Nanobody designs against a Methanothrix TPR-repeat protein

Target, a TPR-repeat protein from Methanothrix (possibly one domain of it): MAKEDTAGYWLNKGNESREMAINEMQNQTAREIFLQEAREAYDKAIEIDPQSASAWFKKGELQIDFLGNYEEALNAFNKSIQINPQFADAWYQKGKTLTGYGDFEEALESYNKSLEINPNSSDAWYWKAGVLAELNRHEEAIPAYDKAIELDPTQASYWLDRGGALNRLNRTEGANASFTRAVELCDEAIEQNPKSIMAWQGKGTAFYHLERLNESIQCFDKVIELAPMYYRSYYYKGKALQDLGREVEAEELFARSKELGGI

Starting nanobody: QVQLVESGGGLVQAGGSLRLSCAASRSIYRIETMGWYRQAPGKQRELVADITGNDKTLYADSVKGRFTIARDNAKNTAYLQMNSLKPEDTAVYYCNAIMDLFYLKELWGQGTQVTVSS

Predicted complex (target, then binder):
């Protein structure tokens, strides 16, 4: 049998073409050619062996990571799971896709399946906790945030969202400890990249919840400087101003936030 | 994993036009803004154009009237139409997206070279 008659060959060809696309830094035409080659290779692998869970999964990943065809990605992940129900990464990616659609209960089921198979993914625990929080199941969200933090304590977002969930449960001391840790991690990120929009926004949000309102405003001012069309920074700055009793200024910020697409 | 897919760019004569595009690879996040920054050799990265989901736009003064940003929300794609190009527009152009679901995520493209010859 010639190599090119096997699904494995085309799967490897697809993976190679994907890596070539990732590594192409200065020639967008070449990058798009490599992405098309990867797509064709994965499709050929599926044509030769339609029962390859790996080929379906890789097709889904290519769609989600590069081509923006998330409905095709979800179909591919479902096919991968149908073939191999023990494929943790396929369940995880299905869960994230469902979260984006707002299908939180089905997303939770997918994350649970992923974590039954592989309990060592900090991101999967974090996404599960996030979905539980969206469902107002904050008591259940805390242990999932704790597991994410145990696996990777360096993610400011894990601490920030744990703090939010604890606040919803009126566990103020634990929330404040989480927000304080988030500030420390955001400070480390800012030291590495002083223009990190994410780190400044996270720090400002943590300071707001710690009731360090003037410090939160300084952070949101930095976010506005770096990303002047991002409505949440205006909204949170408005909240901080309102809590300080500066109502006229707060209303101006709320109006700006609404103009940019916020509530 | 969310990534931006960039296309467009290249070499063009002064006065010419180019169109850049940028697609977010996933639509599970609410994309709050999409836009472009540019960095010329030896200079700081600067905002060029930005657009919200409800089509509010912001342009750098140096490109107003020459560049137009637009967004196709169904495709999670932004387009930058660059007309009347000048040699001083020569730079690497980086697509940026700010997304928010549980936590703010900022995504950056790998960059697209635009070269405008005299």
């Amino acid at each position: 049998m010639a190599k090119e008659d096997t699904a494995g060959y085309w799967l490897n060809k697809g993976n190679e073409s994907r890596e070539m696309a990732i590594n192409e830094m200065q020639n967008q035409t070449a990058r798009e050619i490599f992405l098309q080659e990867a797509r064709e290779a994965y499709d050929k692998a599926i044509e030769i062996d339609p029962q390859s869970a790996s080929a379906w999964f890789k097709k889904g990943e290519l769609q989600i990571d590069f081509l923006g065809n998330y409905e095709e990605a979800l179909n591919a992940f479902n096919k991968s799971i149908q073939i191999n129900p023990q494929f943790a990464d396929a369940w995880y990616q299905k869960g994230k896709t469902l979260t984006g659609y707002g299908d939180f209960e089905e997303a939770l089921e997918s994350y649970n399946k992923s974590l039954e198979i592989n309990p060592n993914s900090s991101d999967a625990w974090y996404w599960k906790a996030g979905v539980l929080a969206e469902l107002n199941r904050h008591e259940e969200a805390i242990p999932a945030y704790d597991k994410a933090i145990e696996l990777d304590p360096t993610q400011a977002s894990y601490w920030l969202d744990r703090g939010g969930a604890l606040n919803r449960l009126n566990r103020t001391e634990g929330a404040n400890a989480s927000f304080t840790r988030a500030v420390e991690l955001c400070d480390e990120a800012i030291e590495q990249n002083p223009k990190s929009i994410m780190a400044w926004q996270g720090k400002g949000t943590a300071f707001y919840h710690l009731e360090r309102l003037n410090e939160s405003i300084q952070c949101f001012d930095k976010v506005i400087e770096l990303a002047p069309m991002y409505y949440r920074s205006y909204y949170y700055k408005g909240k901080a101003l309102q809590d300080l009793g500066r109502e006229v200024e707060a209303e101006e910020l709320f109006a700006r936030s609404k103009e940019l697409g916020g509530i | 994993q969310v990534q931006l897919v960039e296309s467009g760019g290249g070499l063009v004569q002064a006065g010419g036009s180019l169109r850049l595009s940028c697609a977010a690879s996933r639509s599970i996040y609410r994309i709050e803004t999409m836009g472009w920054y540019r960095q010329a050799p030896g200079k700081q990265r600067e905002l060029v154009a930005d657009i919200t989901g409800n089509d509010k736009t912001l342009y750098a003064d140096s490109v107003k009237g020459r560049f137009t940003i637009a967004r196709d929300n169904a495709k999670n794609t932004a387009y930058l139409q660059m007309n009347s190009l000048k040699p001083e527009d020569t730079a690497v152009y980086y697509c940026n997206a700010i997304m928010d679901l549980f936590y703010l995520k900022e995504l950056w493209g790998q960059g697209t070279q635009v070269t405008v010859s005299s």

The site was largely helical. Binder CDR1 lay near target G100, W127 and Y231, while CDR2 covered target P228, M229 and L260. CDR3 reached from target W127 to Y230 and R232, and the framework met target D65 and F66.

Numbering is sequential along each chain, with no antibody scheme, and all mutations were in the binder. Nothing was measured in a lab: every structure and every outcome was a computational prediction. Each design was made from, and compared with, the best so far, called the incumbent.

1. I28S/I98V shortened two isoleucines. I28 in CDR1 had rested against target K96, T97, G100 and W127, and I98 in CDR3 against target I197 and Y230. Predicted affinity decreased sharply, and the binder could not be placed reliably. Lost hydrophobic surface was a plausible cause, though neither mutation was tested alone.

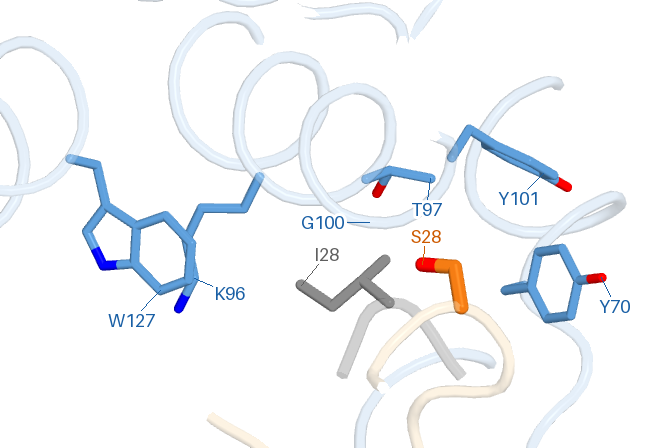
I28S laid onto the earlier pose near target K96, T97 and W127, with the old side chain gray, the new one orange and target residues blue. These views use one predicted model apiece and draw its polar contacts as dashes; the text counts only contacts that most of the models share.

2. R26W/L104Y/E106M altered CDR1 and CDR3. R26 had only grazed target I64, while L104 had nestled among target I197, M198, Q201 and Y230. E106 had hydrogen-bonded to the target backbone at I197 and M198. The modelled interaction got much weaker, leaving no trustworthy pose. Methionine could not replace those hydrogen bonds, and tyrosine may have been too bulky.

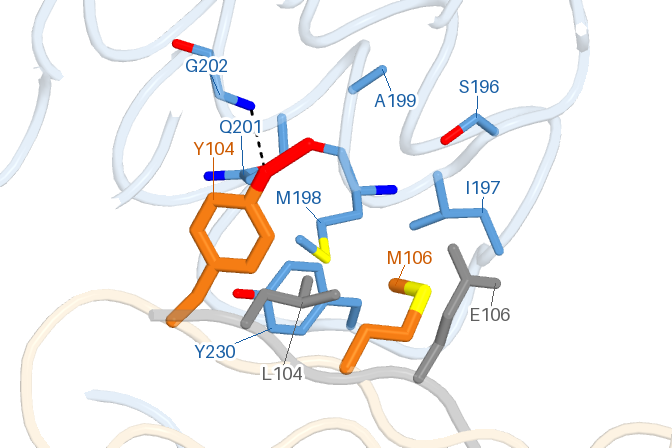
L104Y and E106M beside target I197, M198, Q201 and Y230.

3. R26L/E106H replaced the arginine near target I64 and the glutamate bonded to the target's I197 and M198 backbone. Computed binding went far down, and the placement became uncertain. Since R26 had made little contact, losing the carboxylate, a good partner for backbone amides, seemed the likelier cause.

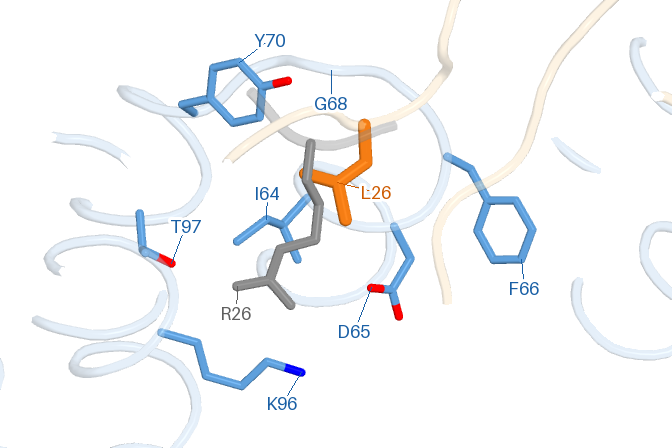
R26L near target I64, D65, F66 and Y70.

4. Y29E/T52S/L104F changed all three loops. Y29 had leaned on target W127, T52 on target M229 and L260, and L104 on the patch around target Q201 and Y230. A large decrease in predicted affinity followed, with no dependable structure to inspect. A charge beside tryptophan or crowding by phenylalanine could have contributed.

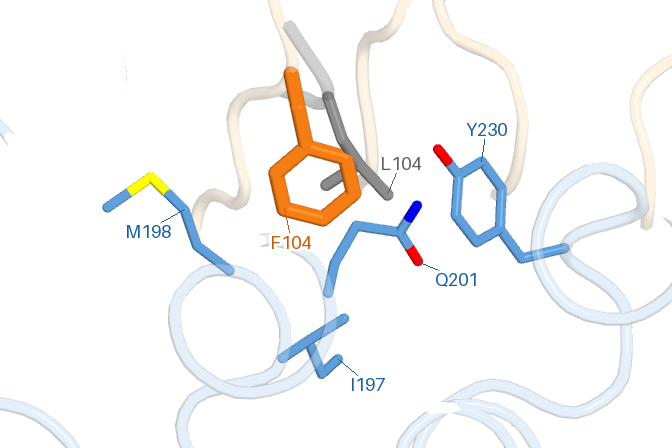
L104F among target I197, M198, Q201 and Y230.

5. D100K/L104G reversed a charge and removed a side chain in CDR3. D100 had formed a salt bridge with target R232 and a hydrogen bond with target Y230, which L104 had also touched. The modelled interaction weakened greatly, and no convincing pose emerged. Lysine was probably repelled by the arginine, and glycine may have loosened the loop.

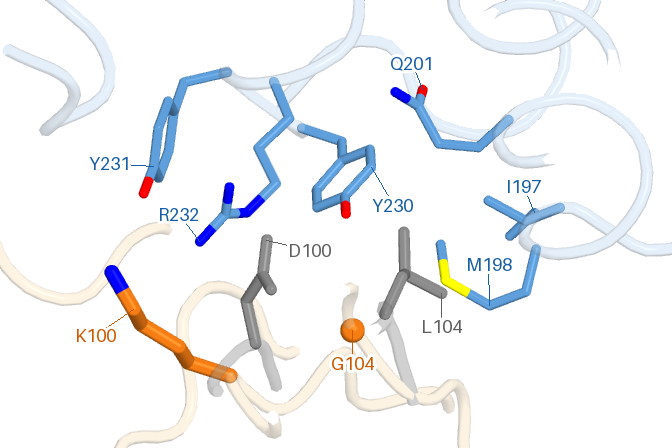
D100K and L104G with target Q201, Y230 and R232.

6. K56V/D100E replaced a CDR2 lysine that had skimmed target M229, E259 and L260, and lengthened the acid paired with target R232. Predicted affinity increased, and this design displaced the start as incumbent. V56 settled against target M229 and L260. E100 kept the salt bridge and the hydrogen bond to target Y230, and also lay against that tyrosine. Either a better nonpolar match or the acid's longer reach could have helped.

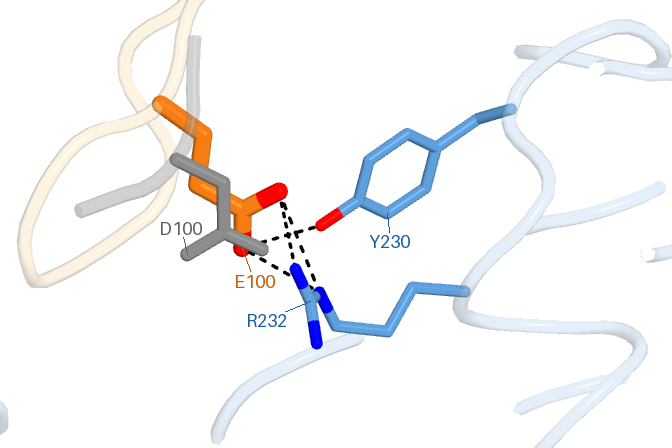
D100E beside target Y230 and R232.

7. Y29F/E32L/L101M removed a hydroxyl and a charge from CDR1 and put a more flexible side chain in CDR3. Y29 and L101 had both contacted target W127, while E32 had brushed target Y231. Computed binding went up, and all three mutations were carried forward. F29 stayed on target W127, M101 reached target T99 as well as W127, and L32 lay against target Y230 and Y231. Better hydrophobic coverage of these rings was the likely reason, with each mutation's share unknown.

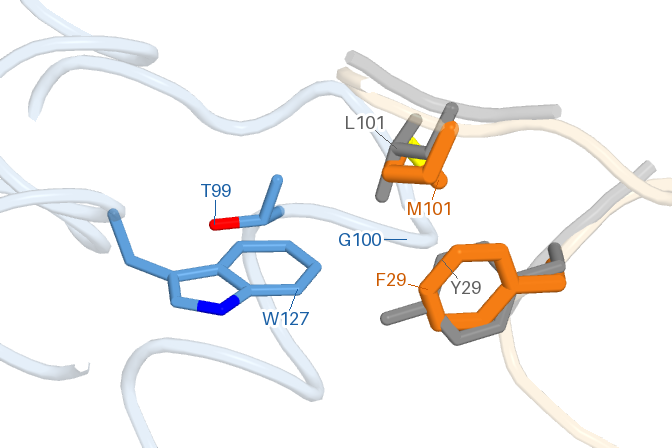
Y29F and L101M around target T99, G100 and W127.

8. E100V/L104F removed the acid that now bonded to target Y231 and R232, and enlarged the leucine beside target Q201 and Y230. The modelled interaction became far weaker, without a credible pose. Valine could not form the salt bridge, and the ring may have fitted poorly, as suspected in design 4.

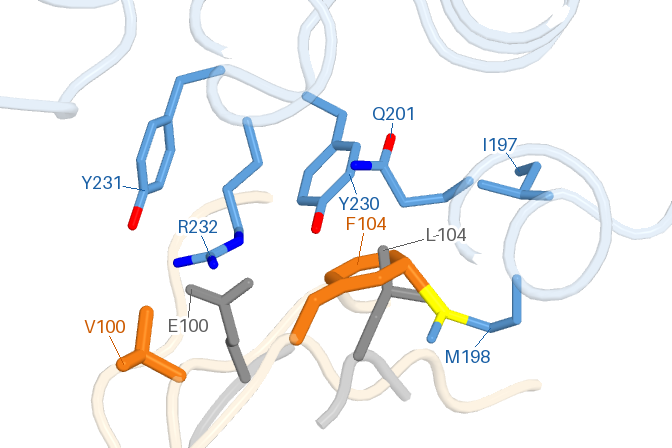
E100V and L104F near target Q201, Y230, Y231 and R232.

9. I28L/F102P changed two neighbours of target W127. I28 had also touched target I64, Y70, K96 and G100, and F102 had spread over target T99, G130, V131 and E134. Predicted affinity fell steeply. L28 met target Y70, T97 and G100, but P102 retained only target W127. Losing the ring's broad footprint probably mattered most.

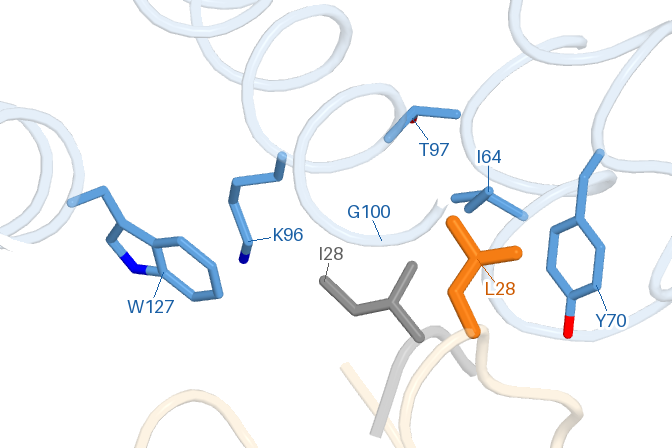
I28L among target Y70, K96, T97, G100 and W127.

10. T33N/Y103N put asparagine where T33 had touched target M229 and Y103 had touched target Y126. Computed binding dropped a long way. N33 kept its contact, whereas N103 only skirted target Y126, S157 and D161. Lost aromatic packing was one possible reason, although framework hydrogen bonds to target I22 and M25 also disappeared.

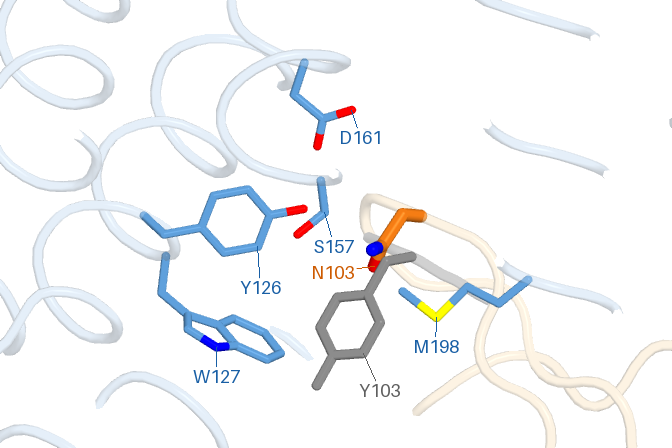
Y103N near target Y126, S157 and D161.

11. I28G/L104P introduced glycine in CDR1 and proline in CDR3. I28 had contacted target I64, Y70, K96, G100 and W127, and L104 target I197, M198, Q201 and Y230. The modelled interaction got stronger, making this the incumbent. G28 hardly reached the target, and P104 kept only target Q201 and Y230, so local contacts did not explain the gain. The pose shifted, however, and binder Q3 and S25 gained hydrogen bonds to the target backbone at D65 and I64, respectively. Altered loop geometry may have allowed a better overall fit.

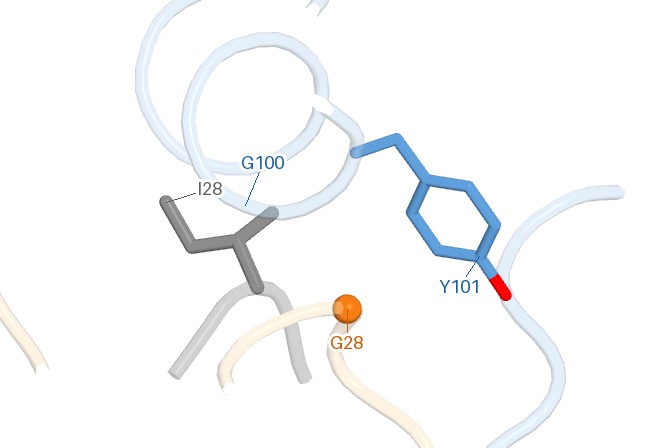
I28G near target G100 and Y101, with the old binder laid onto the new pose.

12. R26W/F29H/I98V changed an arginine at the fringe of target G68 and Y70, a phenylalanine covering target T99, G100 and W127, and an isoleucine on target Y230. Predicted affinity decreased greatly. W26 gained contact with target I64 and T97, and V98 stayed on target Y230, but H29 held only target W127. The more polar ring may have suited that patch poorly.

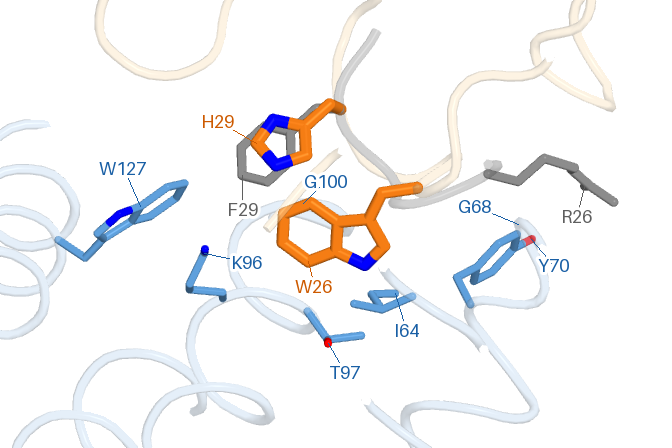
R26W and F29H with target I64, T97, G100 and W127.

13. S27G/E100M removed a CDR1 serine lying against target I64 and the acid bonded to target Y231 and R232. Computed binding went down heavily, and the binder's position was unresolved. Methionine offered similar length without the charge, which again suggested a need for the salt bridge, though the added glycine may also have hurt.

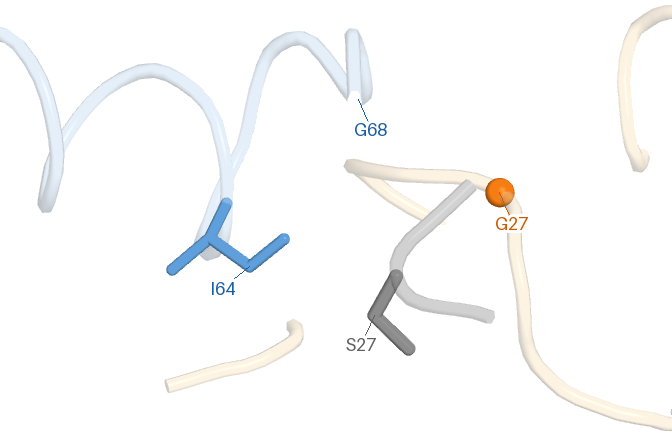
S27G laid onto the earlier pose, near target I64 and G68.

14. S27E/F29Y added a charge where S27 had met target I64, and restored the hydroxyl on the ring covering target T99, G100 and W127. The result was a much weaker modelled interaction. E27 formed a salt bridge with target K96, but Y29 kept only target W127, and binder Q3 lost its backbone bond to target D65. The new ion pair apparently did not offset the disturbed fit.

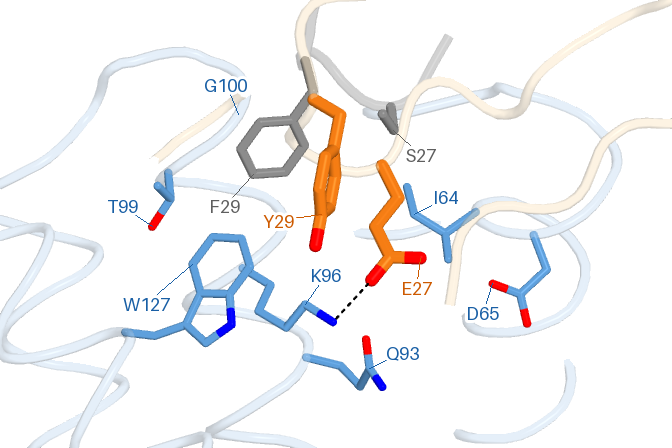
S27E and F29Y near target I64, K96, T99 and W127.

15. F29Y/T57R paired the same ring change over target T99, G100 and W127 with replacement of a CDR2 threonine that had scarcely reached target M229. Predicted affinity decreased. R57 remained marginal, while Y29 again lost target T99 and G100. That repetition suggested an unfavorable hydroxyl, although F29Y was never isolated.

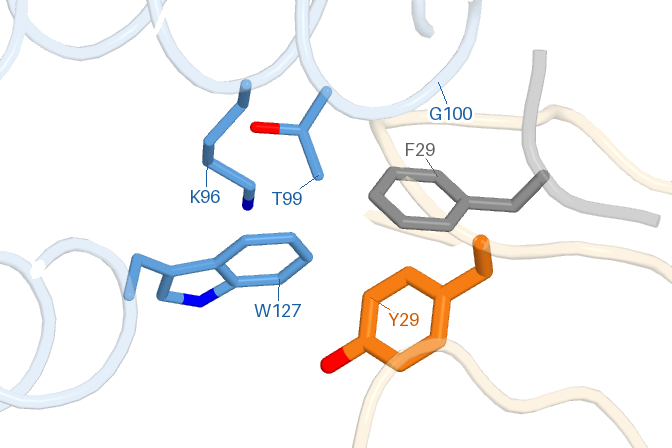
F29Y beside target K96, T99, G100 and W127.

Design 11 was the best overall, carrying I28G/Y29F/E32L/K56V/D100E/L101M/L104P. Its interface was modelled with confidence, and its predicted affinity was far above that of the start.

Final sequence: QVQLVESGGGLVQAGGSLRLSCAASRSGFRILTMGWYRQAPGKQRELVADITGNDVTLYADSVKGRFTIARDNAKNTAYLQMNSLKPEDTAVYYCNAIMEMFYPKELWGQGTQVTVSS

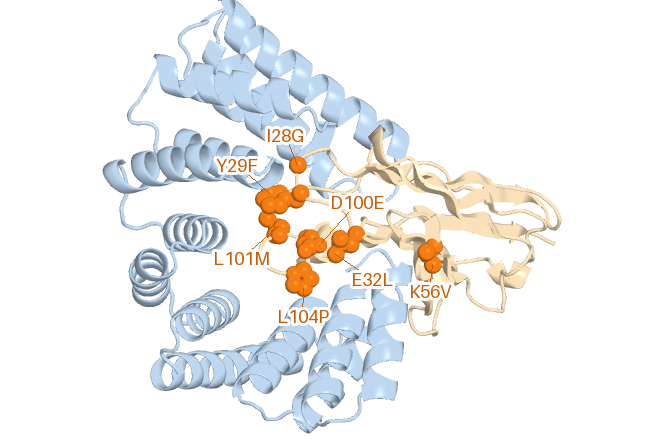
The whole final complex, with the target pale blue, the binder pale orange and side chains that differ from the start as orange spheres.

Because mutations always came in groups, this target's preferences at single positions remained inferences. The predictions favored hydrophobic cover around target W127, supplied by binder F29, M101 and F102, with aromatic Y103 against target Y126. They also favored an acid at binder position 100 facing target R232, and nonpolar binder residues L32, I98 and P104 around target Y230. Binder T33, T52, V56 and L58 covered target M229, while framework hydrogen bonds held the target backbone at I64 and D65.

The changes to avoid in the binder, by the same predictions, were removing the acid at 100 or 106, making 29 more polar, losing the rings at 102 or 103, shortening I98, and placing an aromatic ring at 104. Extra contact alone was a poor guide: computed binding went down in a design that added a salt bridge, and up when glycine at 28 and proline at 104 came together in a shifted pose.